Antibody substitutions against a Niameybacter nucleotidyltransferase domain protein

The target is a nucleotidyltransferase domain-containing protein from Niameybacter, possibly one domain of it: MINLPQRFVKDIHSVIDILSTNIEHHLVEIILFGSCARGELKTGSDIDLLIITDKPIDTHEERGRIRDLVDLYNVDLVFYTQEVFEASTSLFVKNIKRDGISLWKEGKRCEAI

The starting binder is an antibody Fv with a heavy and a light chain: VH: EVQLVESGGGLVQPGGSLRLSCAASGFTFIRYLIHWVRQAPGKGLEWVGLIDPQHSKTIYDPKFQDRATISADNSKNTAYLQMNSLRAEDTAVYYCARLDSDKSHYWGQGTLVTVSS VL: DIQMTQSPSSLSASVGDRVTITCRASRDIDDDLNWYQQKPGKAPKVLIYYADDLAEGVPSRFSGSGSGTDYTLTISSLQPEDFATYYCLQYEDKLLTFGQGTKVEIK

Modelled complex:
């Protein structure tokens, strides 16, 4: 279990609800990464979520209704398709594979937080 | 068809309170932000605040923070605006709206609030 | 707080004129800007969203442009039904802000 402030936990859970409800059958996984995932919180730290989907999310959904809802919560989203995430050799993806905490996978919320 | 219908306007004395309703239909209520916007007679549009009905998350323009409360009853698909300590300057038509960042924008017809002795 | 300065506050124009209305934000709003039209006694109606995307059913004589802090609504050939008040709205942050409005009147 990661020790996060209650306000961060509430925001993460609200965003997971928004994403799982609105992306539905295309959502593969939600991964917490960055300082929150490493337990390195500072005042003003952002919540970083990687959103893995089975196909690209179009510009409308990225900037439209889902974004409007998520912007209420202090959460930064990064989107990857499963294919790109699994094939990537970037340091960014390597760090997420090492330090990331799965919060939602295969239609189920994980008990990591 | 998406509809937003405001109600609860009328005449209120200075210092009083009111509670406006925004009844929604034609869409899944908990999936959308509901905004409150007002317009004094002959004046411009003024954003009051918003709610995410699913999580009861609200944001207010700071000038209303201490006397406005936005809430929702999801079983009735209805959002509410409670205003306290009313003044003559609060006389306005109050709208509820879905102000999505995409092309789907819906406004109610508005409800008039008059604050006068 | 992001402040929106809309100009002019009013203008007079003839049918067929090209009309431009501007909004300036106090900081970069990343194209998170809509334009609305309001006729007397009516609720506002969206014309342009995301700075330059034309809303459904809106005539092609309306267009939006700009980026960063400076945004423009253009009516390429003013029609009799375009006499109304126009507002910009920024939504880059959690605190939405309308411009003060521009009244377009027939000359």
């Amino acid at each position: 279990m990661i020790n996060l402030p209650q306000r961060f936990v509430k925001d993460i859970h609200s965003v997971i609800d928004i994403l799982s409800t609105n992306i539905e059958h295309h959502l593969v996984e939600i991964i917490l990464f960055g300082s929150c995932a490493r337990g390195e919180l500072k005042t003003g730290s952002d919540i970083d979520l990687l959103i893995i989907t089975d196909k690209p999310i179009d510009t409308h959904e990225e900037r439209g209704r889902i974004r409007d809802l998520v912007d209420l919560y202090n959460v930064d989203l990064v989107f990857y398709t499963q294919e790109v995430f699994e094939a990537s050799t970037s340091l960014f993806v390597k760090n997420i594979k090492r330090d990331g905490i799965s919060l939602w996978k295969e239609g189920k919320r994980c008990e990591a937080i | 068809e998406v509809q937003l219908v405001e109600s609860g306007g009328g005449l209120v004395q200075p210092g009083g309170s009111l509670r406006l309703s925004c009844a929604a239909s034609g869409f899944t209520f908990i999936r959308y932000l509901i905004h409150w916007v007002r317009q004094a007679p002959g004046k411009g549009l003024e954003w009051v605040g918003l709610i995410d009905p699913q999580h009861s998350k609200t944001i207010y323009d700071p000038k209303f923070q201490d006397r406005a409360t936005i809430s929702a009853d999801n079983s009735k698909n209805t959002a509410y605006l409670q205003m306290n300590s009313l003044r003559a300057e609060d006389t306005a038509v109050y709208y509820c709206a879905r102000l999505d960042s995409d092309k789907s924008h819906y406004w109610g017809q508005g409800t008039l609030v008059t604050v006068s002795s | 707080d992001i402040q929106m300065t809309q100009s002019p506050s009013s203008l007079s124009a003839s049918v067929g004129d090209r009309v431009t209305i501007t909004c300036r934000a106090s900081r970069d709003i990343d194209d998170d800007l809509n334009w609305y039209q309001q006729k007397p006694g009516k609720a506002p109606k969206v014309l342009i969203y995301y700075a330059d995307d034309l809303a459904e059913g809106v005539p092609s004589r309306f267009s939006g442009s700009g980026s960063g802090t400076d945004y423009t609504l253009t009516i390429s050939s003013l029609q009799p039904e375009d006499f109304a008040t126009y507002y910009c709205l920024q939504y880059e942050d959690k605190l939405l802000t309308f411009g003060q409005g521009t009244k377009v009147e027939i000359k």

The site is mostly helical. One stretch of the target runs from D11 to N22, followed by E24 in a loop. Another runs from H60 to Y73, followed by N74, and places the hydrophobic L69, L72 and Y73 near the charged E61, R65, D68 and D71. Binder residues are labelled heavy or light, unlabelled residues are the target's, and numbering is sequential along each chain.

Every structure and effect described here comes from computer prediction, not measurement. Each variant is built on the current lead and compared with it, beginning with the starting design.

1. Heavy D52, in CDR-H2, hydrogen bonds to Y73. Is the D52S variant a predicted gain or loss for binding? Result: Seemingly a gain, and it becomes the current lead. The serine only grazes L69 and L72, but heavy Q54 now packs against I18 and heavy H55 against D17, while heavy R31 loses its packing on T21. Removing a carboxylate from beside two leucines probably outweighs the lost hydrogen bond.

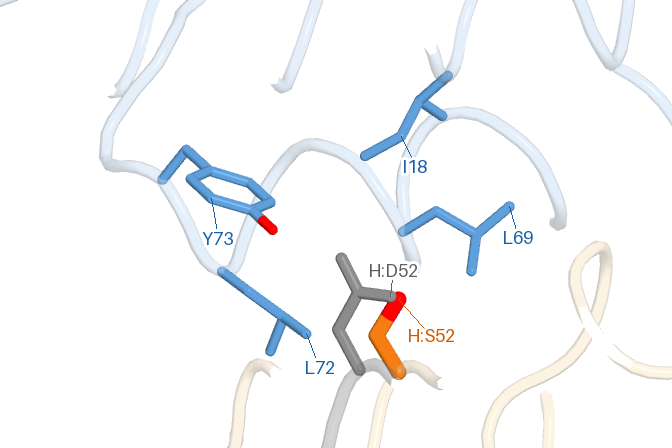
Heavy D52S near I18, L69, L72 and Y73, with the old side chain gray, the new one orange and target residues blue. Only one of the repeated predictions is pictured each time, with dashes for its possible hydrogen bonds; the text goes by what most predictions agree on, which may be fewer bonds.

2. Heavy H55 lies against S14, D17 and I18 and hydrogen bonds to D17. Heavy S101, in CDR-H3, hydrogen bonds to D68 and the G64 backbone. Are H55Q and S101G together tolerated without loss of predicted affinity? Result: No, modelled affinity falls. The glutamine reaches only S14, the glycine keeps just a backbone bond to D68, and heavy Q54 leaves I18. The grip on both helices thins, so either substitution could be responsible.

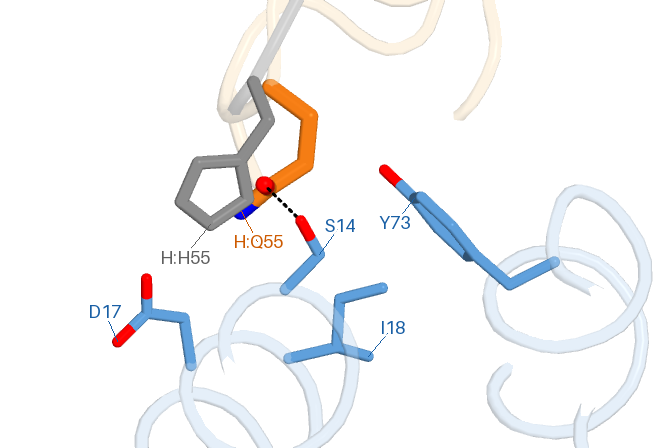
Heavy H55Q with S14, D17, I18 and Y73.

3. Heavy K57, in CDR-H2, rests on L72 and Y73. Would K57F make the binder better? Result: Probably not; it looks worse in the prediction. The phenylalanine touches the same two residues, and heavy H55 loses contact with I18. The contacts explain little, though lysine may suit a hydrophobic patch on an acidic surface because it offers both a carbon chain and a positive tip.

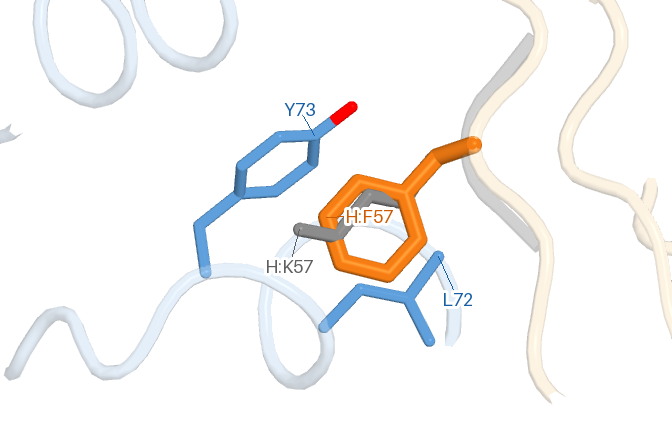
Heavy K57F with L72 and Y73.

4. In CDR-H1, heavy R31 forms a salt bridge with E24 and hydrogen bonds with T21 and R65, whose positive charge lies close to its own. Heavy L33 packs against D68 and L69. Does the R31F and L33I variant weaken or strengthen the modelled association? Result: It does neither, and the lead stays. The phenylalanine lies on T21, N22 and R65, and the isoleucine on D68 and L72. Light K94 gains a bond to the D71 backbone, while heavy S101 loses its bond to G64. New packing and relief from charge repulsion may offset the lost salt bridge.

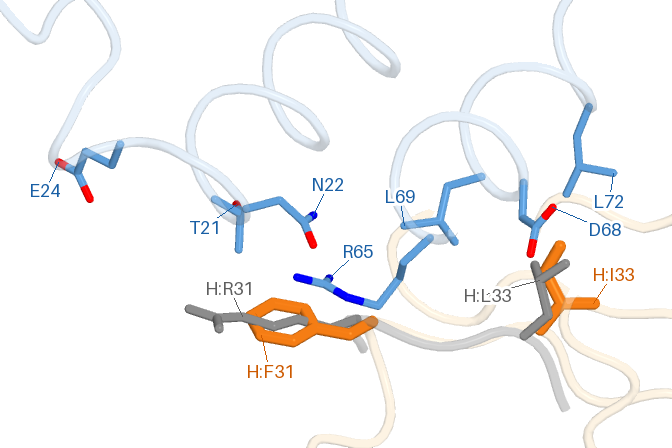
Heavy R31F and L33I with T21, N22, E24, R65, D68, L69 and L72.

5. Heavy R31 pairs with E24 close to R65, and heavy S101 bonds to G64 and D68. Do R31K and S101H amount to a gain or a loss for predicted binding? Result: Seemingly a gain, and both are carried forward. The lysine keeps the E24 salt bridge and the backbone bond to R65, and packs against T21 and N22. The histidine rests on G64 and bonds to D68. Two like-charge approaches disappear, heavy 31 to R65 and heavy D100 to D68, which may explain the benefit, though neither substitution can be credited alone.

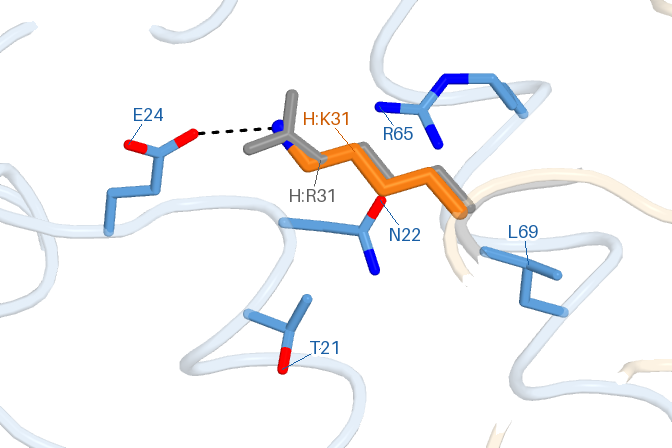
Heavy R31K with T21, N22, E24, R65 and L69.

6. Heavy S52 brushes L69 and L72, and heavy K57 lies on L72 and Y73. Are S52D and K57V tolerated without loss of computed affinity? Result: No, the predicted loss is large. The aspartate touches L72 and regains the Y73 bond, and the valine keeps both of the lysine's partners, but heavy Q54 lets go of D17 and I18. New bonds from light D32 to R67 and light D53 to H60 do not compensate. The pair makes CDR-H2 more negative, which probably suits this acidic site poorly.

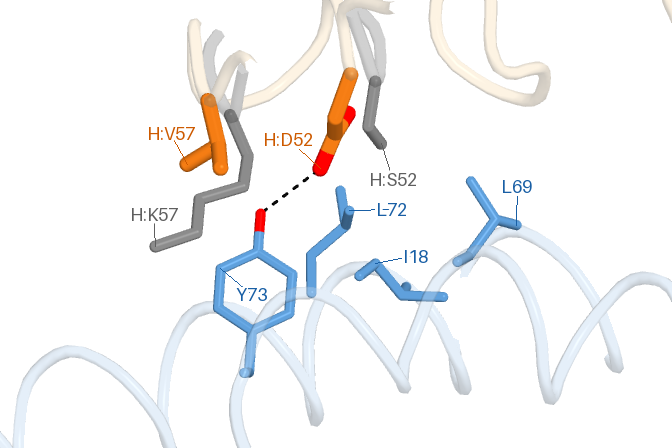
Heavy K57V and S52D with I18, L69, L72 and Y73.

7. Heavy Y32, in CDR-H1, packs against R65. Heavy Q54 touches I18 and hydrogen bonds to T21 and the D17 backbone. Would Y32L with Q54K improve the binder? Result: Probably not; it is predicted to be far worse. The leucine finds no stable partner, and the lysine trades the glutamine's contacts for a salt bridge with D17. Heavy K31 also loses T21, N22 and E24. An aromatic face against R65 may help hold CDR-H1 in place, although the change at heavy 54 could matter as much.

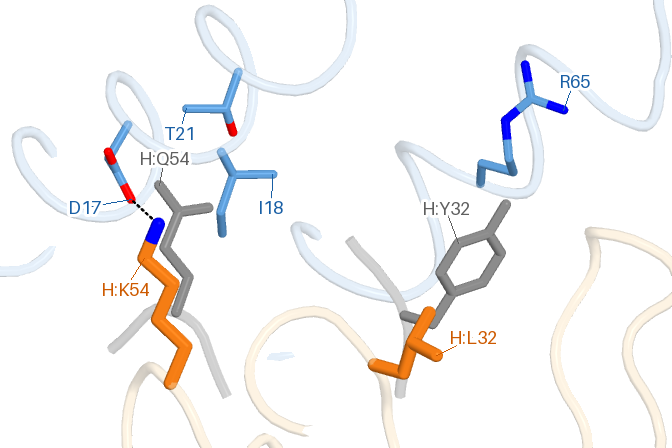
Heavy Q54K and Y32L with D17, I18, T21 and R65.

8. Heavy Y32 lies against R65, and heavy S52 skims L69 and L72. Do Y32P and S52D weaken or strengthen the predicted association? Result: They weaken it greatly. The proline makes no lasting contact, the aspartate sits on L72 without bonding to Y73, and heavy K31 again comes away from T21, N22 and E24. Proline may distort the loop as well as removing the ring, and the aspartate returns a charge to the hydrophobic patch.

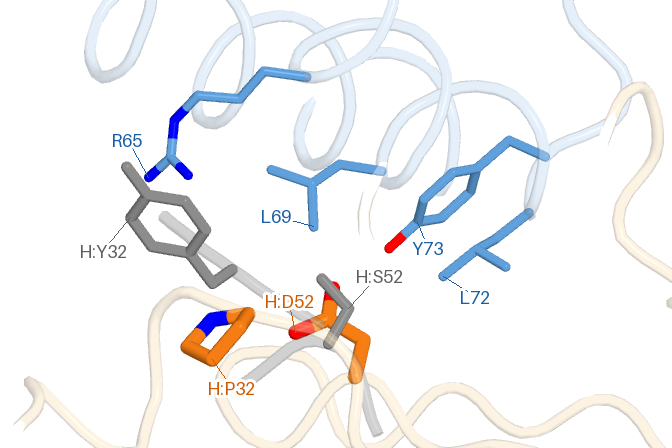
Heavy S52D and Y32P with R65, L69, L72 and Y73.

9. Heavy H55 contacts S14, D17 and I18, and heavy K57 covers L72 and Y73. Is the H55Q and K57M variant a gain or a loss for modelled binding? Result: Seemingly a large loss. The glutamine again holds only S14, and the methionine only L72. Heavy K31 loses its contacts with N22, E24 and R65, and heavy D100 comes close to the like-charged D68. Loosening CDR-H2 appears to disturb the neighbouring loops too.

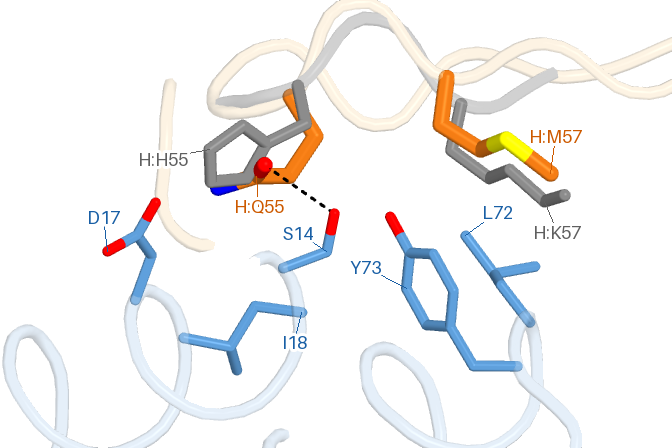
Heavy H55Q and K57M with S14, D17, I18, L72 and Y73.

10. Heavy Y32 packs against R65, while light K94, in CDR-L3, touches L72 and hydrogen bonds to N74. Are heavy Y32Q and light K94L tolerated without loss of expected affinity? Result: No, predicted affinity drops sharply. The complex cannot be modelled reliably, so there are no new contacts to interpret. Losing an aromatic ring and a hydrogen bond donor together may leave too little to position the binder.

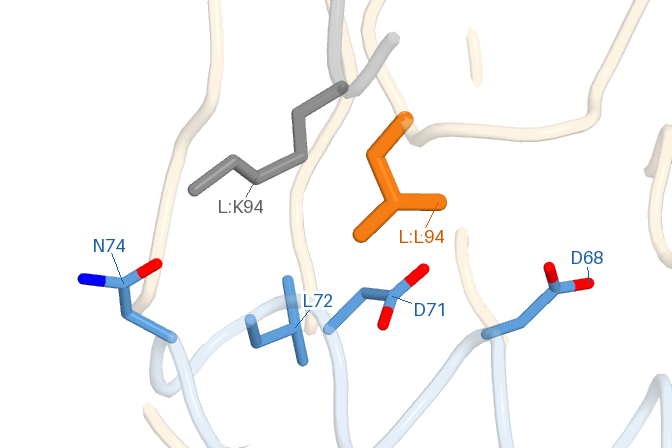
Light K94L with D68, D71, L72 and N74.

11. Heavy Y32 rests on R65, and heavy I59, in CDR-H2, just reaches L72. Would Y32F with I59V make a better binder? Result: Probably not; it looks unchanged in the prediction, and neither is kept. The phenylalanine still packs against R65, and the valine still grazes L72. This suggests that the ring at heavy 32 matters more than its hydroxyl.

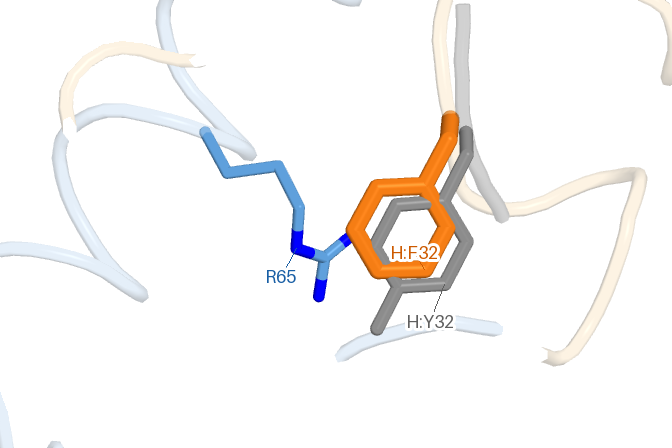
Heavy Y32F with R65.

12. Heavy K31 contacts T21, N22, E24 and R65, and light K94 contacts L72 and N74. Do heavy K31R and light K94F weaken or strengthen the computed association? Result: They weaken it. The arginine keeps the same partners, including the E24 salt bridge. The phenylalanine packs against L72 but cannot make the N74 bond. That missing bond is the clearest change, though the arginine may contribute.

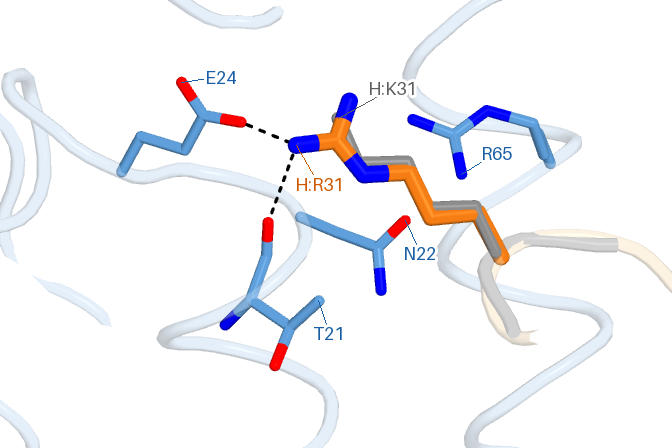
Heavy K31R with T21, N22, E24 and R65.

13. Heavy L33 packs against L69, and heavy D100, in CDR-H3, has no consistent partner on the target. Are L33A and D100A a predicted gain or loss for binding? Result: Seemingly a gain, and both enter the current lead. Heavy A33 packs against D68, which heavy A100 lightly touches. Heavy S52 now lies on L69 and L72 and bonds to the L69 backbone, while heavy Q54 gives up its bond to D17. Less bulk may let the helix settle closer, and one fewer acid near D68 may help, but the two effects are not separated.

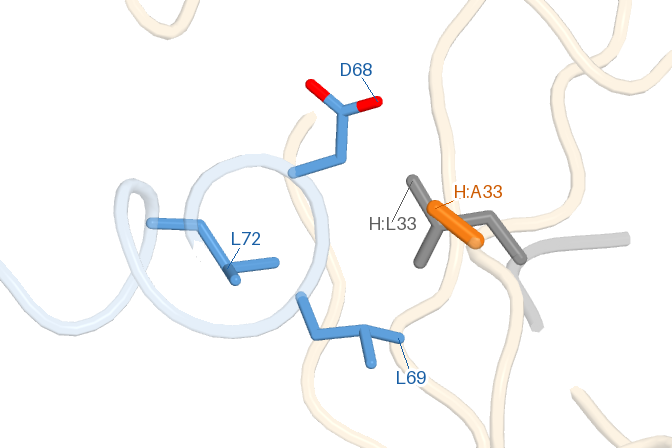
Heavy L33A with D68, L69 and L72.

14. Heavy P53, in CDR-H2, makes only a glancing contact with L69. Is P53I tolerated without loss of modelled affinity? Result: No, the predicted fall is steep. The isoleucine finds no steady contact, and heavy S52 loses its hold on L69 and L72. Heavy I30 reaches T21 and heavy Q54 regains its D17 bond, without making up the difference. The proline probably shapes the loop so that its neighbour can meet the helix.

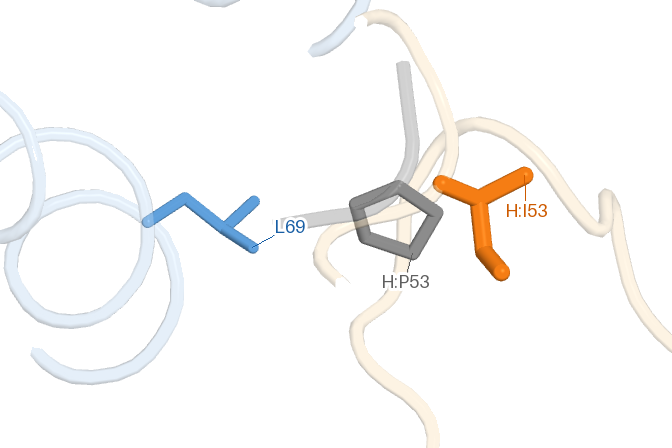
Heavy P53I with L69.

15. Heavy H101 packs against and hydrogen bonds to both G64 and D68, while heavy D102 sits near the like-charged E61. Would H101Y with D102E make the binder better? Result: Probably not; the prediction looks worse. The tyrosine keeps the packing but exchanges those hydrogen bonds for one to R67. The glutamate skims E61 and R65, and heavy S52 loses L72. The larger ring may be poorly placed to bond with D68, though the glutamate could share the blame.

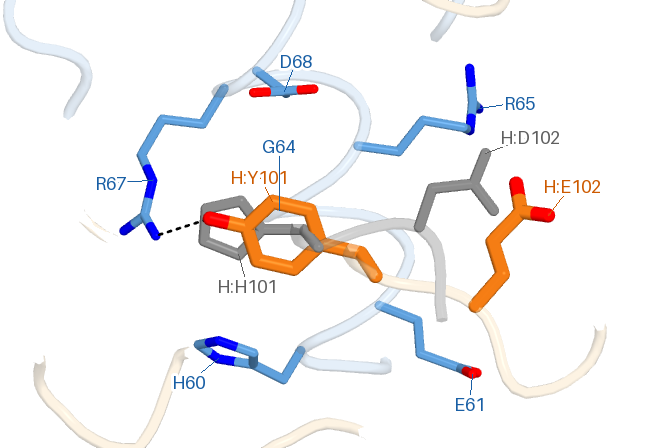
Heavy H101Y and D102E with H60, E61, G64, R65, R67 and D68.

16. Heavy Y32 lies on R65, and light Y50, in CDR-L2, lies on H60 and E61. Do heavy Y32K and light Y50N weaken or strengthen the modelled association? Result: They weaken it greatly, and no dependable bound structure emerges. Two aromatic contacts are removed and a positive charge is placed where R65 would sit, all plausible causes that cannot be told apart here.

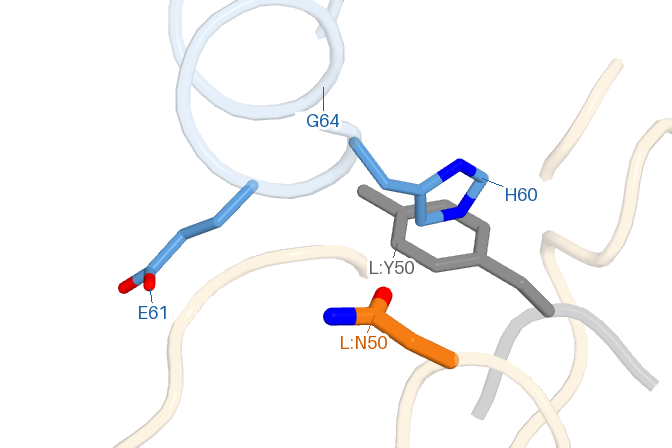
Light Y50N with H60, E61 and G64.

The best design is variant 13, which carries heavy R31K, L33A, D52S, D100A and S101H and an unchanged light chain. It is predicted to bind far better than the start, with a confidently modelled interface.

Its sequences are: VH: EVQLVESGGGLVQPGGSLRLSCAASGFTFIKYAIHWVRQAPGKGLEWVGLISPQHSKTIYDPKFQDRATISADNSKNTAYLQMNSLRAEDTAVYYCARLAHDKSHYWGQGTLVTVSS VL: DIQMTQSPSSLSASVGDRVTITCRASRDIDDDLNWYQQKPGKAPKVLIYYADDLAEGVPSRFSGSGSGTDYTLTISSLQPEDFATYYCLQYEDKLLTFGQGTKVEIK

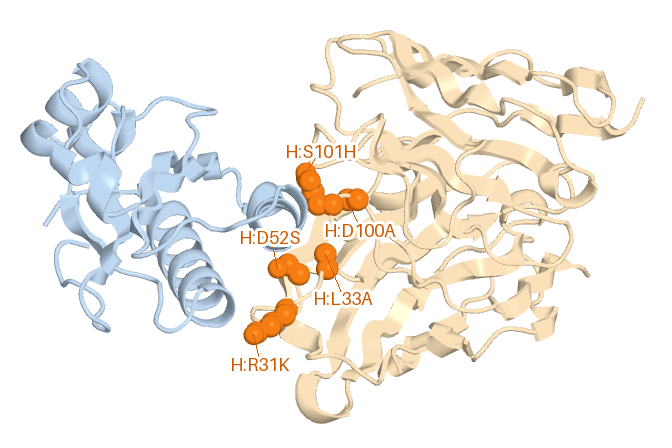
The whole final complex, with the target pale blue, the binder pale orange and side chains that differ from the start as orange spheres.

Against this target, the predictions favor a binder that spans both helices, mainly with its heavy chain. Heavy 52 works best as a small, uncharged serine against L69 and L72, with proline beside it at heavy 53. Heavy Q54 and H55 supply hydrogen bonds and packing along S14 to T21. Heavy 32 wants an aromatic ring against R65, either tyrosine or phenylalanine, and light Y50 covers H60 and E61. Around D68, the favored combination is alanine at heavy 33 and 100 with a hydrogen-bonding histidine at heavy 101.

Lysines suit the acidic rim. In the final model, heavy K31 pairs with E24, heavy K103 with E61, and heavy K57 with D11 while also lying on L72 and Y73. Light K94 packs against D71 and L72 and bonds to N74.

The predictions disfavor aspartate at heavy 52, isoleucine at heavy 53 and hydrophobic replacements for heavy K57. They also argue against non-aromatic residues at heavy 32, glutamine at heavy 55 and hydrophobic residues at light 94, although these three warnings rest only on paired substitutions.